Client: This site poses a mixed chemical problem: greasy residues such as V18, V22, L27 and W34 sit among the lysines K15, K32 and K33, so a binder must cover oil and answer positive charge at once. The target is a DUF3303 domain-containing protein from the Asgard group, and the binder is a nanobody.
Target sequence: MIFMLTAWYPYPKTKEVVEKTVSASQLPDYIKKWQAFGTPDGNNGMKVYNLIMVEKDKTDEALIFISKLQSEFTVIDGYVWKIEPCMGVQDALKVLEID
Starting binder sequence: QVQLQESGGGLVQAGGSLRLSCAASERIYLPLLWGWFRQGPGKEREFAAAINWRGANTYYADSVKGRFTISRDNDKNTVYLQMNSLKPDDTAVYYCAASDSYDKDKVYDLSEYDYWGQGTQVTVSS

The predicted pose of the binder on its target:
């Protein structure tokens, strides 16, 4: 399973976000891979994309874990996030009925 | 460009201890993975330890497990390697490395690390 986690926070909150990120809990073994990309997003503040690969049979556990992890950041004023389930190419072809 | 700088190397007697530090040039730098690698005389660069950005997932080569501890300072762009019970075989140049990605099955691979320090010499005398 692949998730795209996107987060936004105000530019002045960057240090608070970094400090909270490094003091958080251990990742479960079913989190296989994590990649993060950040960019300024104009008036929306900092934007961080997170591409997260999860063990096939751990989708529900991973969704709950990632969501709980993000909820810890809501104490930071202006921190917002969303999580999107993503399909790999083969799954997208099945949805479109392309052989 | 992020630059990594190691410090804390030197000469130590067998059974002694050293603490290595690695600092990033950026004021705020949050890699997903920090690593320590080492290269002994006439040897290939090899994995020693790694820590992810959460600070709780740590990894060690079998040769250093129980003697070395990787840690990071939550308030600084710094990672540490505490080396205890040092042996002559621990003599090497120690390199700090960092990655913008984390793959739990590949933390020991040199190819997973995007940025490297210049290295610091550790010499353990008998």
């Amino acid at each position: 399973m692949i998730f795209m986690l996107t987060a936004w926070y105000p530019y002045p909150k960057t240090k608070e976000v970094v400090e909270k990120t490094v003091s958080a809990s251990q990742l479960p073994d079913y989190i296989k891979k994590w990649q993060a990309f950040g960019t300024p997003d104009g008036n929306n503040g900092m934007k961080v994309y997170n591409l997260i690969m999860v063990e096939k049979d751990k989708t529900d556990e991973a969704l709950i874990f990632i969501s709980k992890l993000q909820s810890e950041f809501t104490v930071i004023d202006g921190y917002v996030w969303k999580i999107e389930p993503c399909m790999g190419v083969q799954d997208a072809l099945k949805v479109l009925e392309i052989d | 460009q992020v630059q990594l700088q190691e410090s804390g190397g030197g000469l130590v007697q067998a059974g002694g201890s050293l603490r290595l530090s690695c600092a990033a040039s950026e004021r705020i730098y949050l890699p997903l993975l920090w690593g320590w690698f080492r290269q002994g005389p006439g040897k290939e660069r090899e994995f020693a330890a790694a820590i992810n950005w959460r600070g709780a997932n740590t990894y060690y080569a079998d040769s250093v497990k129980g003697r070395f501890t990787i840690s990071r300072d939550n308030d600084k762009n710094t990672v540490y390697l505490q080396m205890n019970s040092l042996k002559p075989d621990d003599t090497a140049v120690y390199y700090c490395a960092a990655s913008d990605s984390y793959d739990k099955d590949k933390v020991y691979d040199l190819s997973e690390y995007d940025y490297w320090g210049q290295g610091t010499q550790v010499t353990v005398s008998s």

Consultant: Two cautions. Structures and binding outcomes here are all computed; nothing has been measured. And numbering simply runs along each chain, not by an antibody scheme.

Client: Trial 1 is D103->W, in CDR3. If that were the only difference from the best design so far, here the starting one, would binding remain the same?

Consultant: No, it is predicted to decrease, so D103 stays. Neither version has a confidently modelled pose, so contacts cannot explain it. Losing a negative charge near a lysine-rich target may matter.

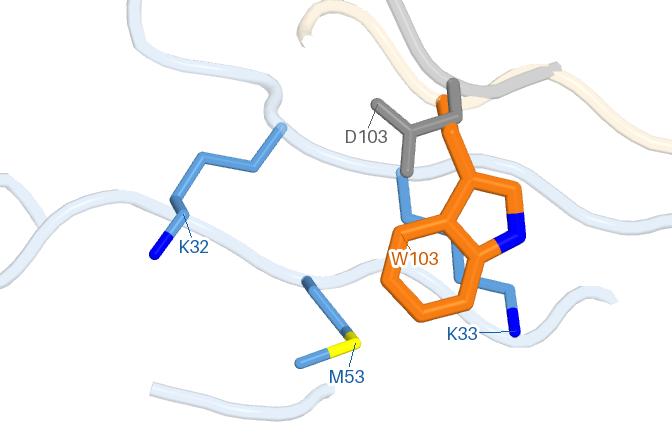
D103->W, with the old side chain gray, the new one orange and the target's K32, K33 and M53 blue. Only one of the repeated predictions is pictured each time, with dashes for its possible hydrogen bonds; a bond that most other predictions lack is treated as absent in the text.

Client: Trial 2 combines R54->I and A56->G in CDR2 with K104->R in CDR3. My colleague thinks this variant binds more poorly than the best design so far. Is that true?

Consultant: No, it is predicted to bind more strongly, and all three mutations carry forward. The model now has a confident pose. I54 lies against the target's T21, L27 and W34, while G56 only grazes Q26. R104 pairs with the acid E55, and its side chain also hydrogen-bonds to D29's backbone. A greasy side chain probably suits the L27 and W34 patch better than a charged one, but the trial can't divide the credit.

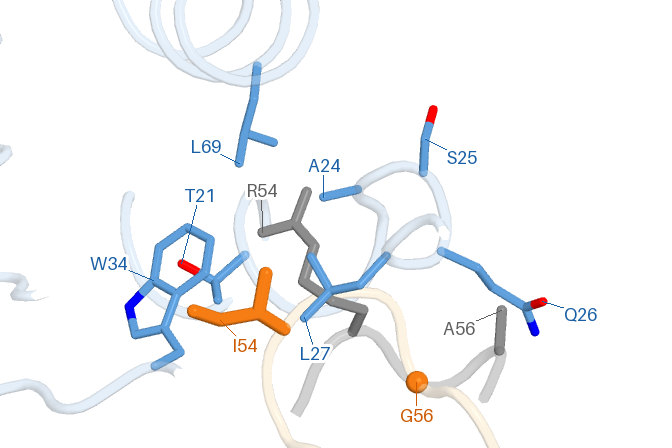
R54->I and A56->G, near the target's T21, A24, S25, Q26, L27, W34 and L69.

Client: Trial 3 puts N57->W in CDR2 together with D103->L in CDR3. Tell me plainly whether the pair helps or harms binding.

Consultant: Harms, by a large predicted margin; neither is kept. In the best design so far, N57 rests on the target's Q26 and its side chain hydrogen-bonds to L27's backbone, while D103 forms a salt bridge with K33. The variant loses the confident pose. Leucine cannot answer K33's charge, which is a likely part of the trouble, though the two mutations aren't separated.

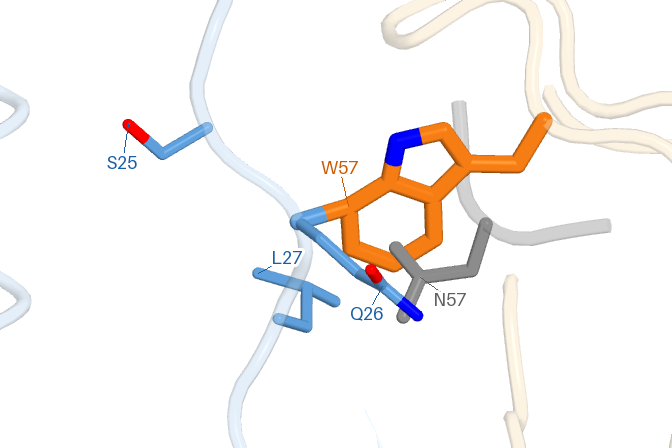
N57->W, near the target's S25, Q26 and L27.

Client: Trial 4 joins I54->L in CDR2 with Y102->D and D103->N in CDR3. Does this variant bind the target less well than the best design so far?

Consultant: Yes, much less well by prediction, so all three are dropped. Y102 lies on the target's L27 and W34, and its backbone hydrogen-bonds to W34's. After the swaps no placement is trustworthy. I54->L is a mild change; trading an aromatic for an acid beside greasy residues looks the likelier problem, but that is inference.

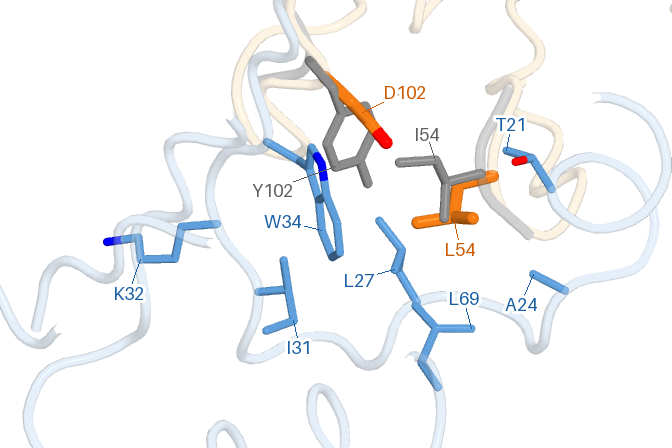
I54->L and Y102->D, near the target's T21, A24, L27, I31, K32, W34 and L69.

Client: Trial 5 has L32->S in CDR1, with W53->R and N57->V in CDR2. Would this be a stronger or a weaker candidate?

Consultant: Weaker, it seems, and by a wide predicted margin; the best design so far stands. L32 covers the target's W34, Q35 and A36, W53 sits on V22, and N57 holds L27's backbone. The variant has no confident pose to compare. Two greasy side chains become polar or charged, which may cost cover over oily ground.

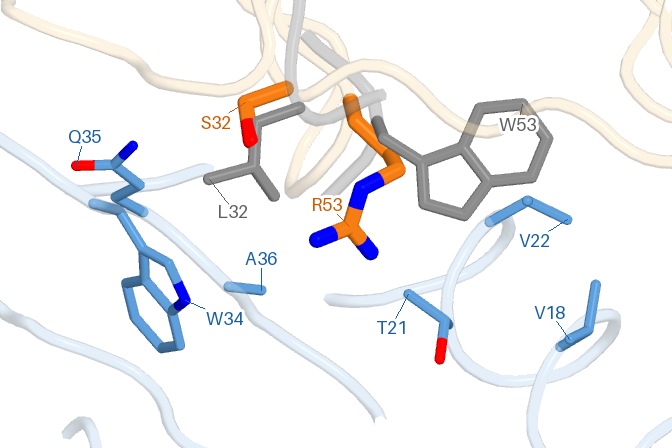
L32->S and W53->R, near the target's V18, T21, V22, W34, Q35 and A36.

Client: Trial 6 takes I54->V and G55->R in CDR2, plus Y102->F in CDR3. If these were the only differences, would binding remain the same?

Consultant: No, it is predicted to decrease greatly, and none is adopted. G55 skims the target's T21, A24, S25 and Q26, so a long arginine may simply crowd that spot. Valine and phenylalanine are close relatives of what they replace. The pose is lost, however, so the blame stays shared.

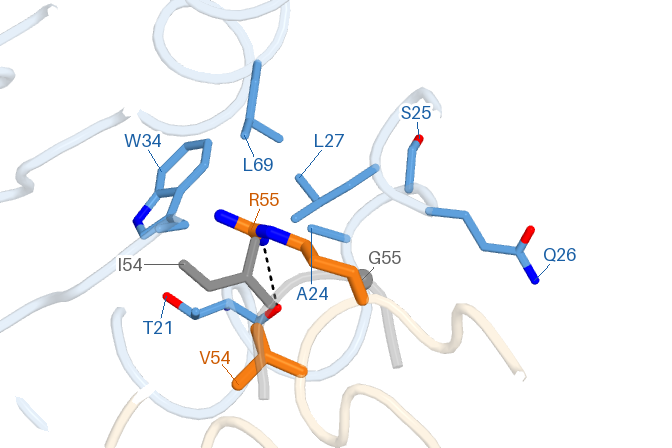
I54->V and G55->R, near the target's T21, A24, S25, Q26, L27, W34 and L69.

Client: Trial 7 pairs L32->G in CDR1 with R104->Y in CDR3. My colleague expects poorer binding than the best design so far. Your opinion?

Consultant: Your colleague is right, by prediction, and both are rejected. Glycine has no side chain to cover W34, Q35 and A36, and tyrosine cannot replace R104's charge pairing with the target's E55. Either loss could contribute; with no confident pose, the model cannot say which dominates.

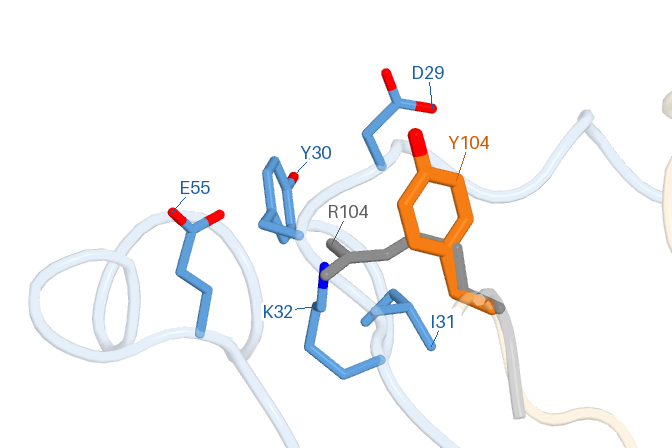
R104->Y, near the target's D29, Y30, I31, K32 and E55.

Client: Trial 8 brings L32->S in CDR1, G55->T in CDR2 and S101->H in CDR3. Does the set help or harm?

Consultant: Harms, and the predicted drop is large, so the best design so far is unchanged. S101 rests on the target's Q35, G55 skims the loop around S25, and L32 covers W34. No confident pose survives. Serine at 32 again gives up greasy cover, a plausible but unisolated cause.

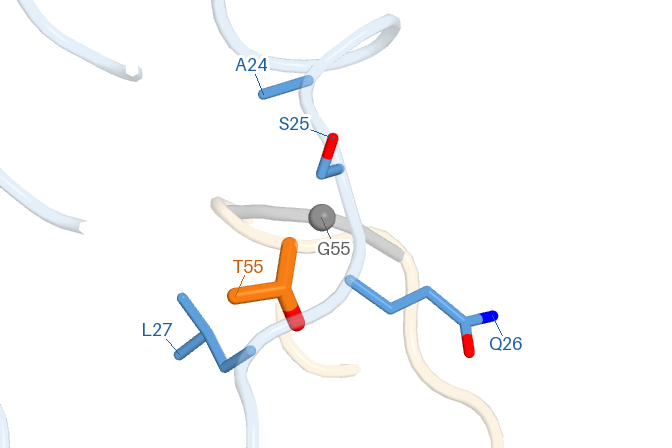
G55->T laid onto the earlier design's pose, near the target's A24, S25, Q26 and L27.

Client: Trial 9 is S101->V alone, in CDR3. Does it bind less well than the best design so far?

Consultant: No, it is predicted to bind better, and V101 carries forward. Valine touches both K33 and Q35 of the target, where serine reached only Q35. D103 loses its modelled salt bridge with K33, yet the ranking still rises. The larger, greasier side chain probably buries more surface, and here the mutation stands alone, so the gain is its own.

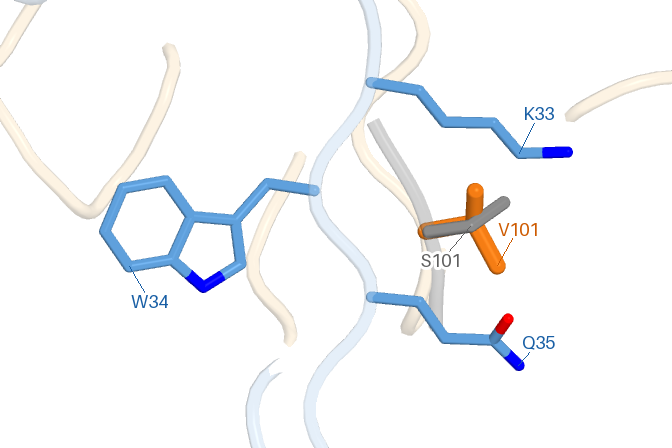
S101->V, near the target's K33, W34 and Q35.

Client: Trial 10 tests W53->R alone, in CDR2. Stronger or weaker?

Consultant: Weaker, it seems from the prediction, so W53 stays. Tryptophan lies on the target's V22, whereas arginine only grazes T21, V22 and A36. The model does add contacts nearby, including a salt bridge from the framework's D75 to K15, so the tally alone doesn't explain the loss. Giving up an aromatic surface beside V22 is one likely cost.

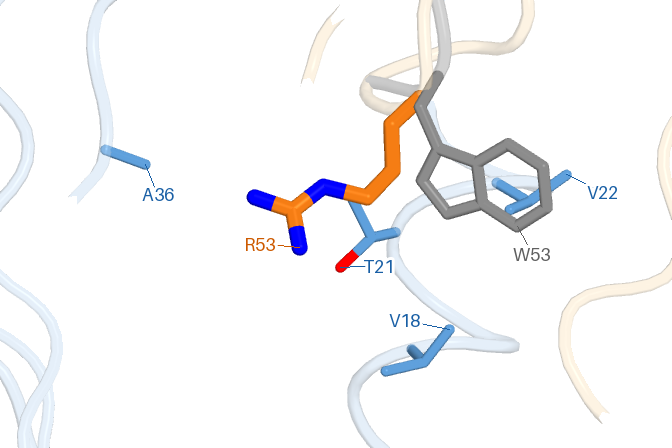
W53->R, near the target's V18, T21, V22 and A36.

Client: Trial 11 sets L32->M in CDR1 beside S99->A in CDR3. Would binding remain the same?

Consultant: No, it is predicted to increase, and both are carried forward. M32 still covers W34, though no longer Q35 and A36. Residue 99 has no steady target contact before or after. D103 regains its salt bridge with K33, while V101 lets go of K33. Methionine keeps position 32 greasy, which fits, but the two mutations share the credit.

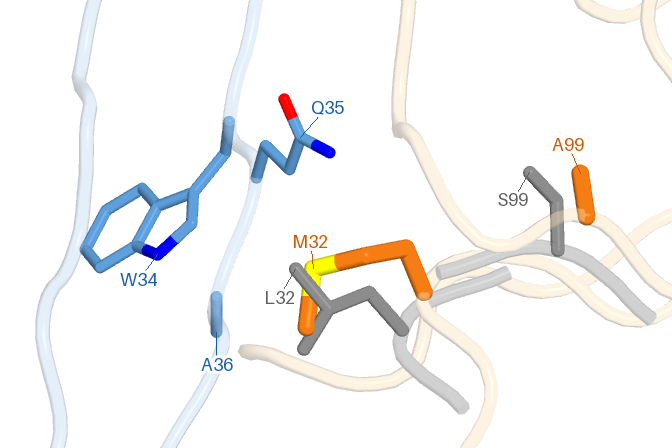
L32->M and S99->A, near the target's W34, Q35 and A36.

Client: Trial 12 groups L30->D in CDR1, N57->Q in CDR2 and R104->W in CDR3. Is my colleague right that it binds more poorly?

Consultant: Yes, much more poorly by prediction, and none is kept. L30 lies on the target's V18, where an acid is a poor match, and tryptophan lacks the charge R104 offers E55. N57->Q keeps the amide but is longer. The confident pose disappears, so these remain candidate reasons.

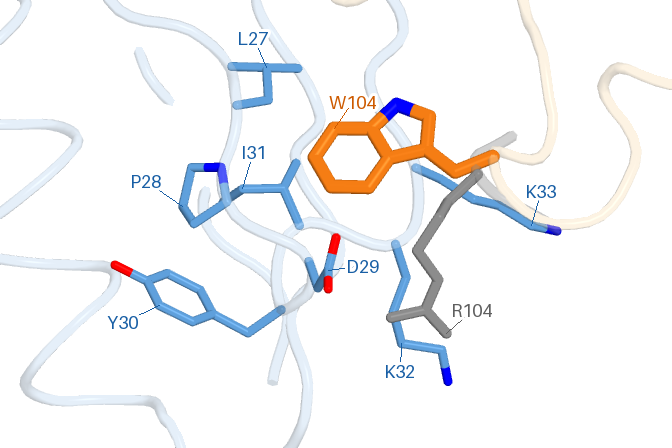
R104->W laid onto the earlier design's pose, near the target's L27, P28, D29, Y30, I31, K32 and K33.

Client: Trial 13 couples G55->L in CDR2 with Y102->K in CDR3. Help or harm?

Consultant: Harm, on a large scale by prediction; both are discarded. Y102 covers L27 and W34, and a lysine there brings positive charge close to the target's own K32 and K33. That repulsion is a reasonable suspect, as is leucine's bulk at 55, but no confident pose remains to test either.

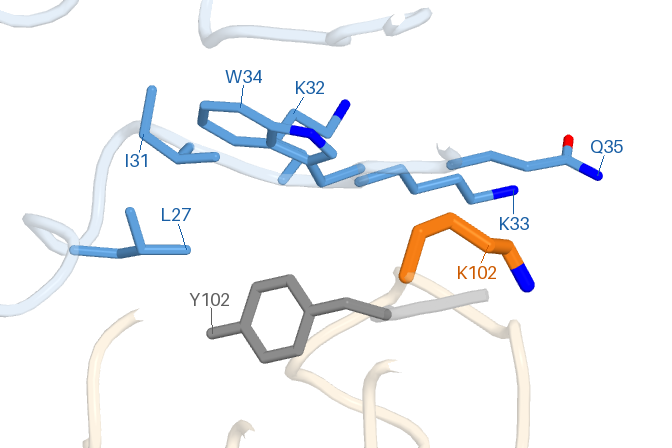
Y102->K laid onto the earlier design's pose, near the target's L27, I31, K32, K33, W34 and Q35.

Client: Trial 14 unites M32->Q in CDR1, G55->D in CDR2 and D100->E in CDR3. Does it bind less well than the best design so far?

Consultant: Yes, far less well by prediction, so all three go. M32 rests on W34, and glutamine is more polar; G55 has little room to spare; D100 merely grazes Q35, and glutamate keeps its charge. The first two look the likelier culprits, though the lost pose hides the answer.

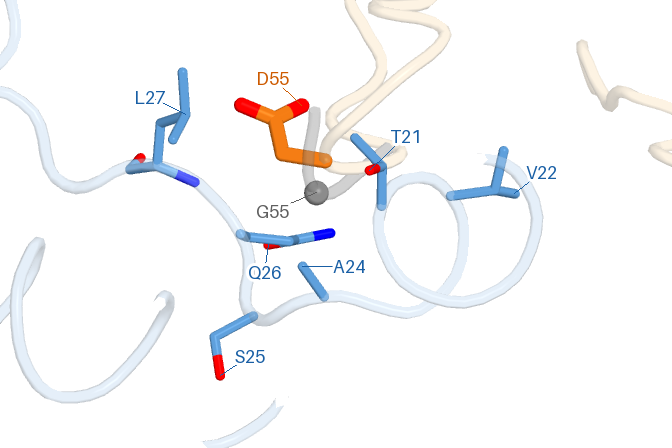
G55->D laid onto the earlier design's pose, near the target's T21, V22, A24, S25, Q26 and L27.

Client: Trial 15 returns to W53->R in CDR2, now with I28->S in CDR1 and D100->L in CDR3. Stronger or weaker?

Consultant: Stronger, it seems from the prediction, and all three carry forward. S28's backbone now hydrogen-bonds to G38's. L100 grazes W34, Q35 and A36, while R53 touches T21 and V22 more lightly than W53 did. L30 shifts from V18 to A36, and D75 reaches K15. Since W53->R looked harmful alone, its partners or the altered setting may compensate; the trial doesn't show which.

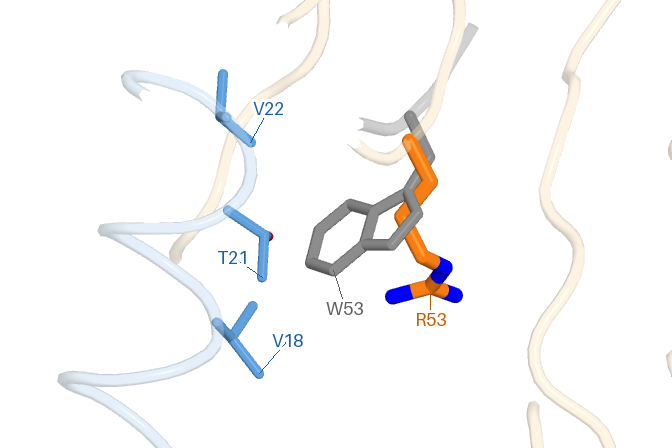
W53->R, near the target's V18, T21 and V22.

Client: Trial 16 has L30->S in CDR1, with Y108->G and L110->P in CDR3. Would binding remain the same?

Consultant: No, it is predicted to decrease, and none is kept. L30 covers the target's A36 and F37 and shares a backbone hydrogen bond with A36; S30 has no steady contact. Losing that greasy cover is a likely cost. Residues 108 and 110 don't touch the target steadily before or after, so their share is unclear.

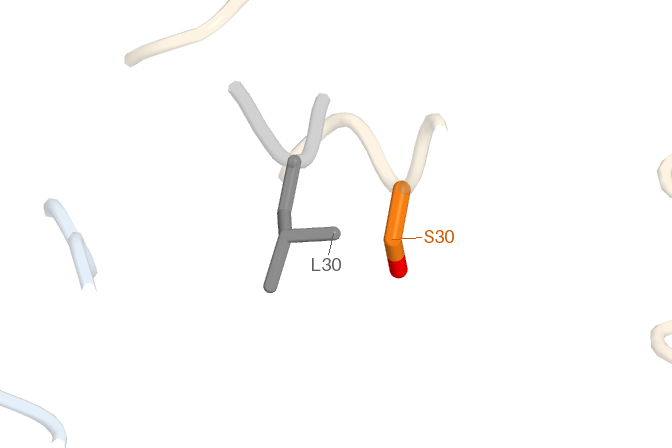
L30->S, with the old binder laid onto the new pose; no target residue is close enough to be drawn.

Client: Which design ends up on top?

Consultant: The one from trial 15, ranked far better than the start by prediction, with a moderately confident interface.
Final binder sequence: QVQLQESGGGLVQAGGSLRLSCAASERSYLPMLWGWFRQGPGKEREFAAAINRIGGNTYYADSVKGRFTISRDNDKNTVYLQMNSLKPDDTAVYYCAAALVYDRDKVYDLSEYDYWGQGTQVTVSS

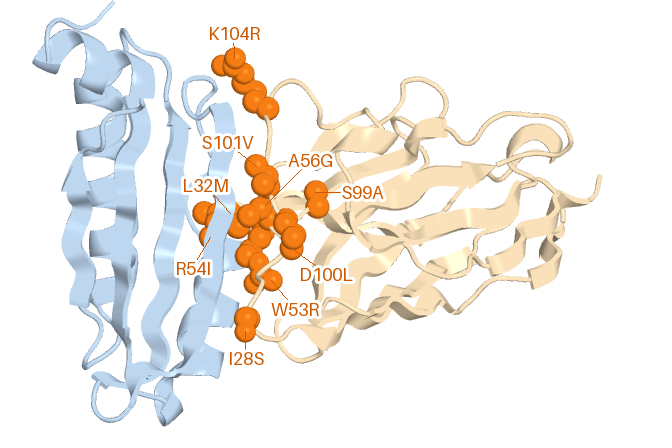
The whole final complex, target pale blue and binder pale orange, with side chains that differ from the start as orange spheres.

Client: So what does this target want from a binder?

Consultant: The predictions favor greasy side chains at 30, 32 and 54, facing A36 and F37, W34, and the T21, L27 and W34 patch respectively. Polar or charged replacements at 30 and 32 appear only in losing groups. V101 has the cleanest support, having won alone.

They also favor charge matched to charge: D103 for K33, R104 for E55, and D75 for K15. Every replacement tried at 103 lost, though W was tested alone only in the poorly modelled start, and L and N came with other changes. Tyrosine and tryptophan at 104 likewise lost in company.

Keep Y102 on L27 and W34, N57 at L27's backbone, and G55 small, since every substitute at these positions sat in a losing group. None was tested alone, so treat that as caution rather than proof. Position 53 depends on context: arginine lost alone but won with S28 and L100. Above all, avoid bulk at 55, added positive charge near K32 and K33, and polar swaps over W34.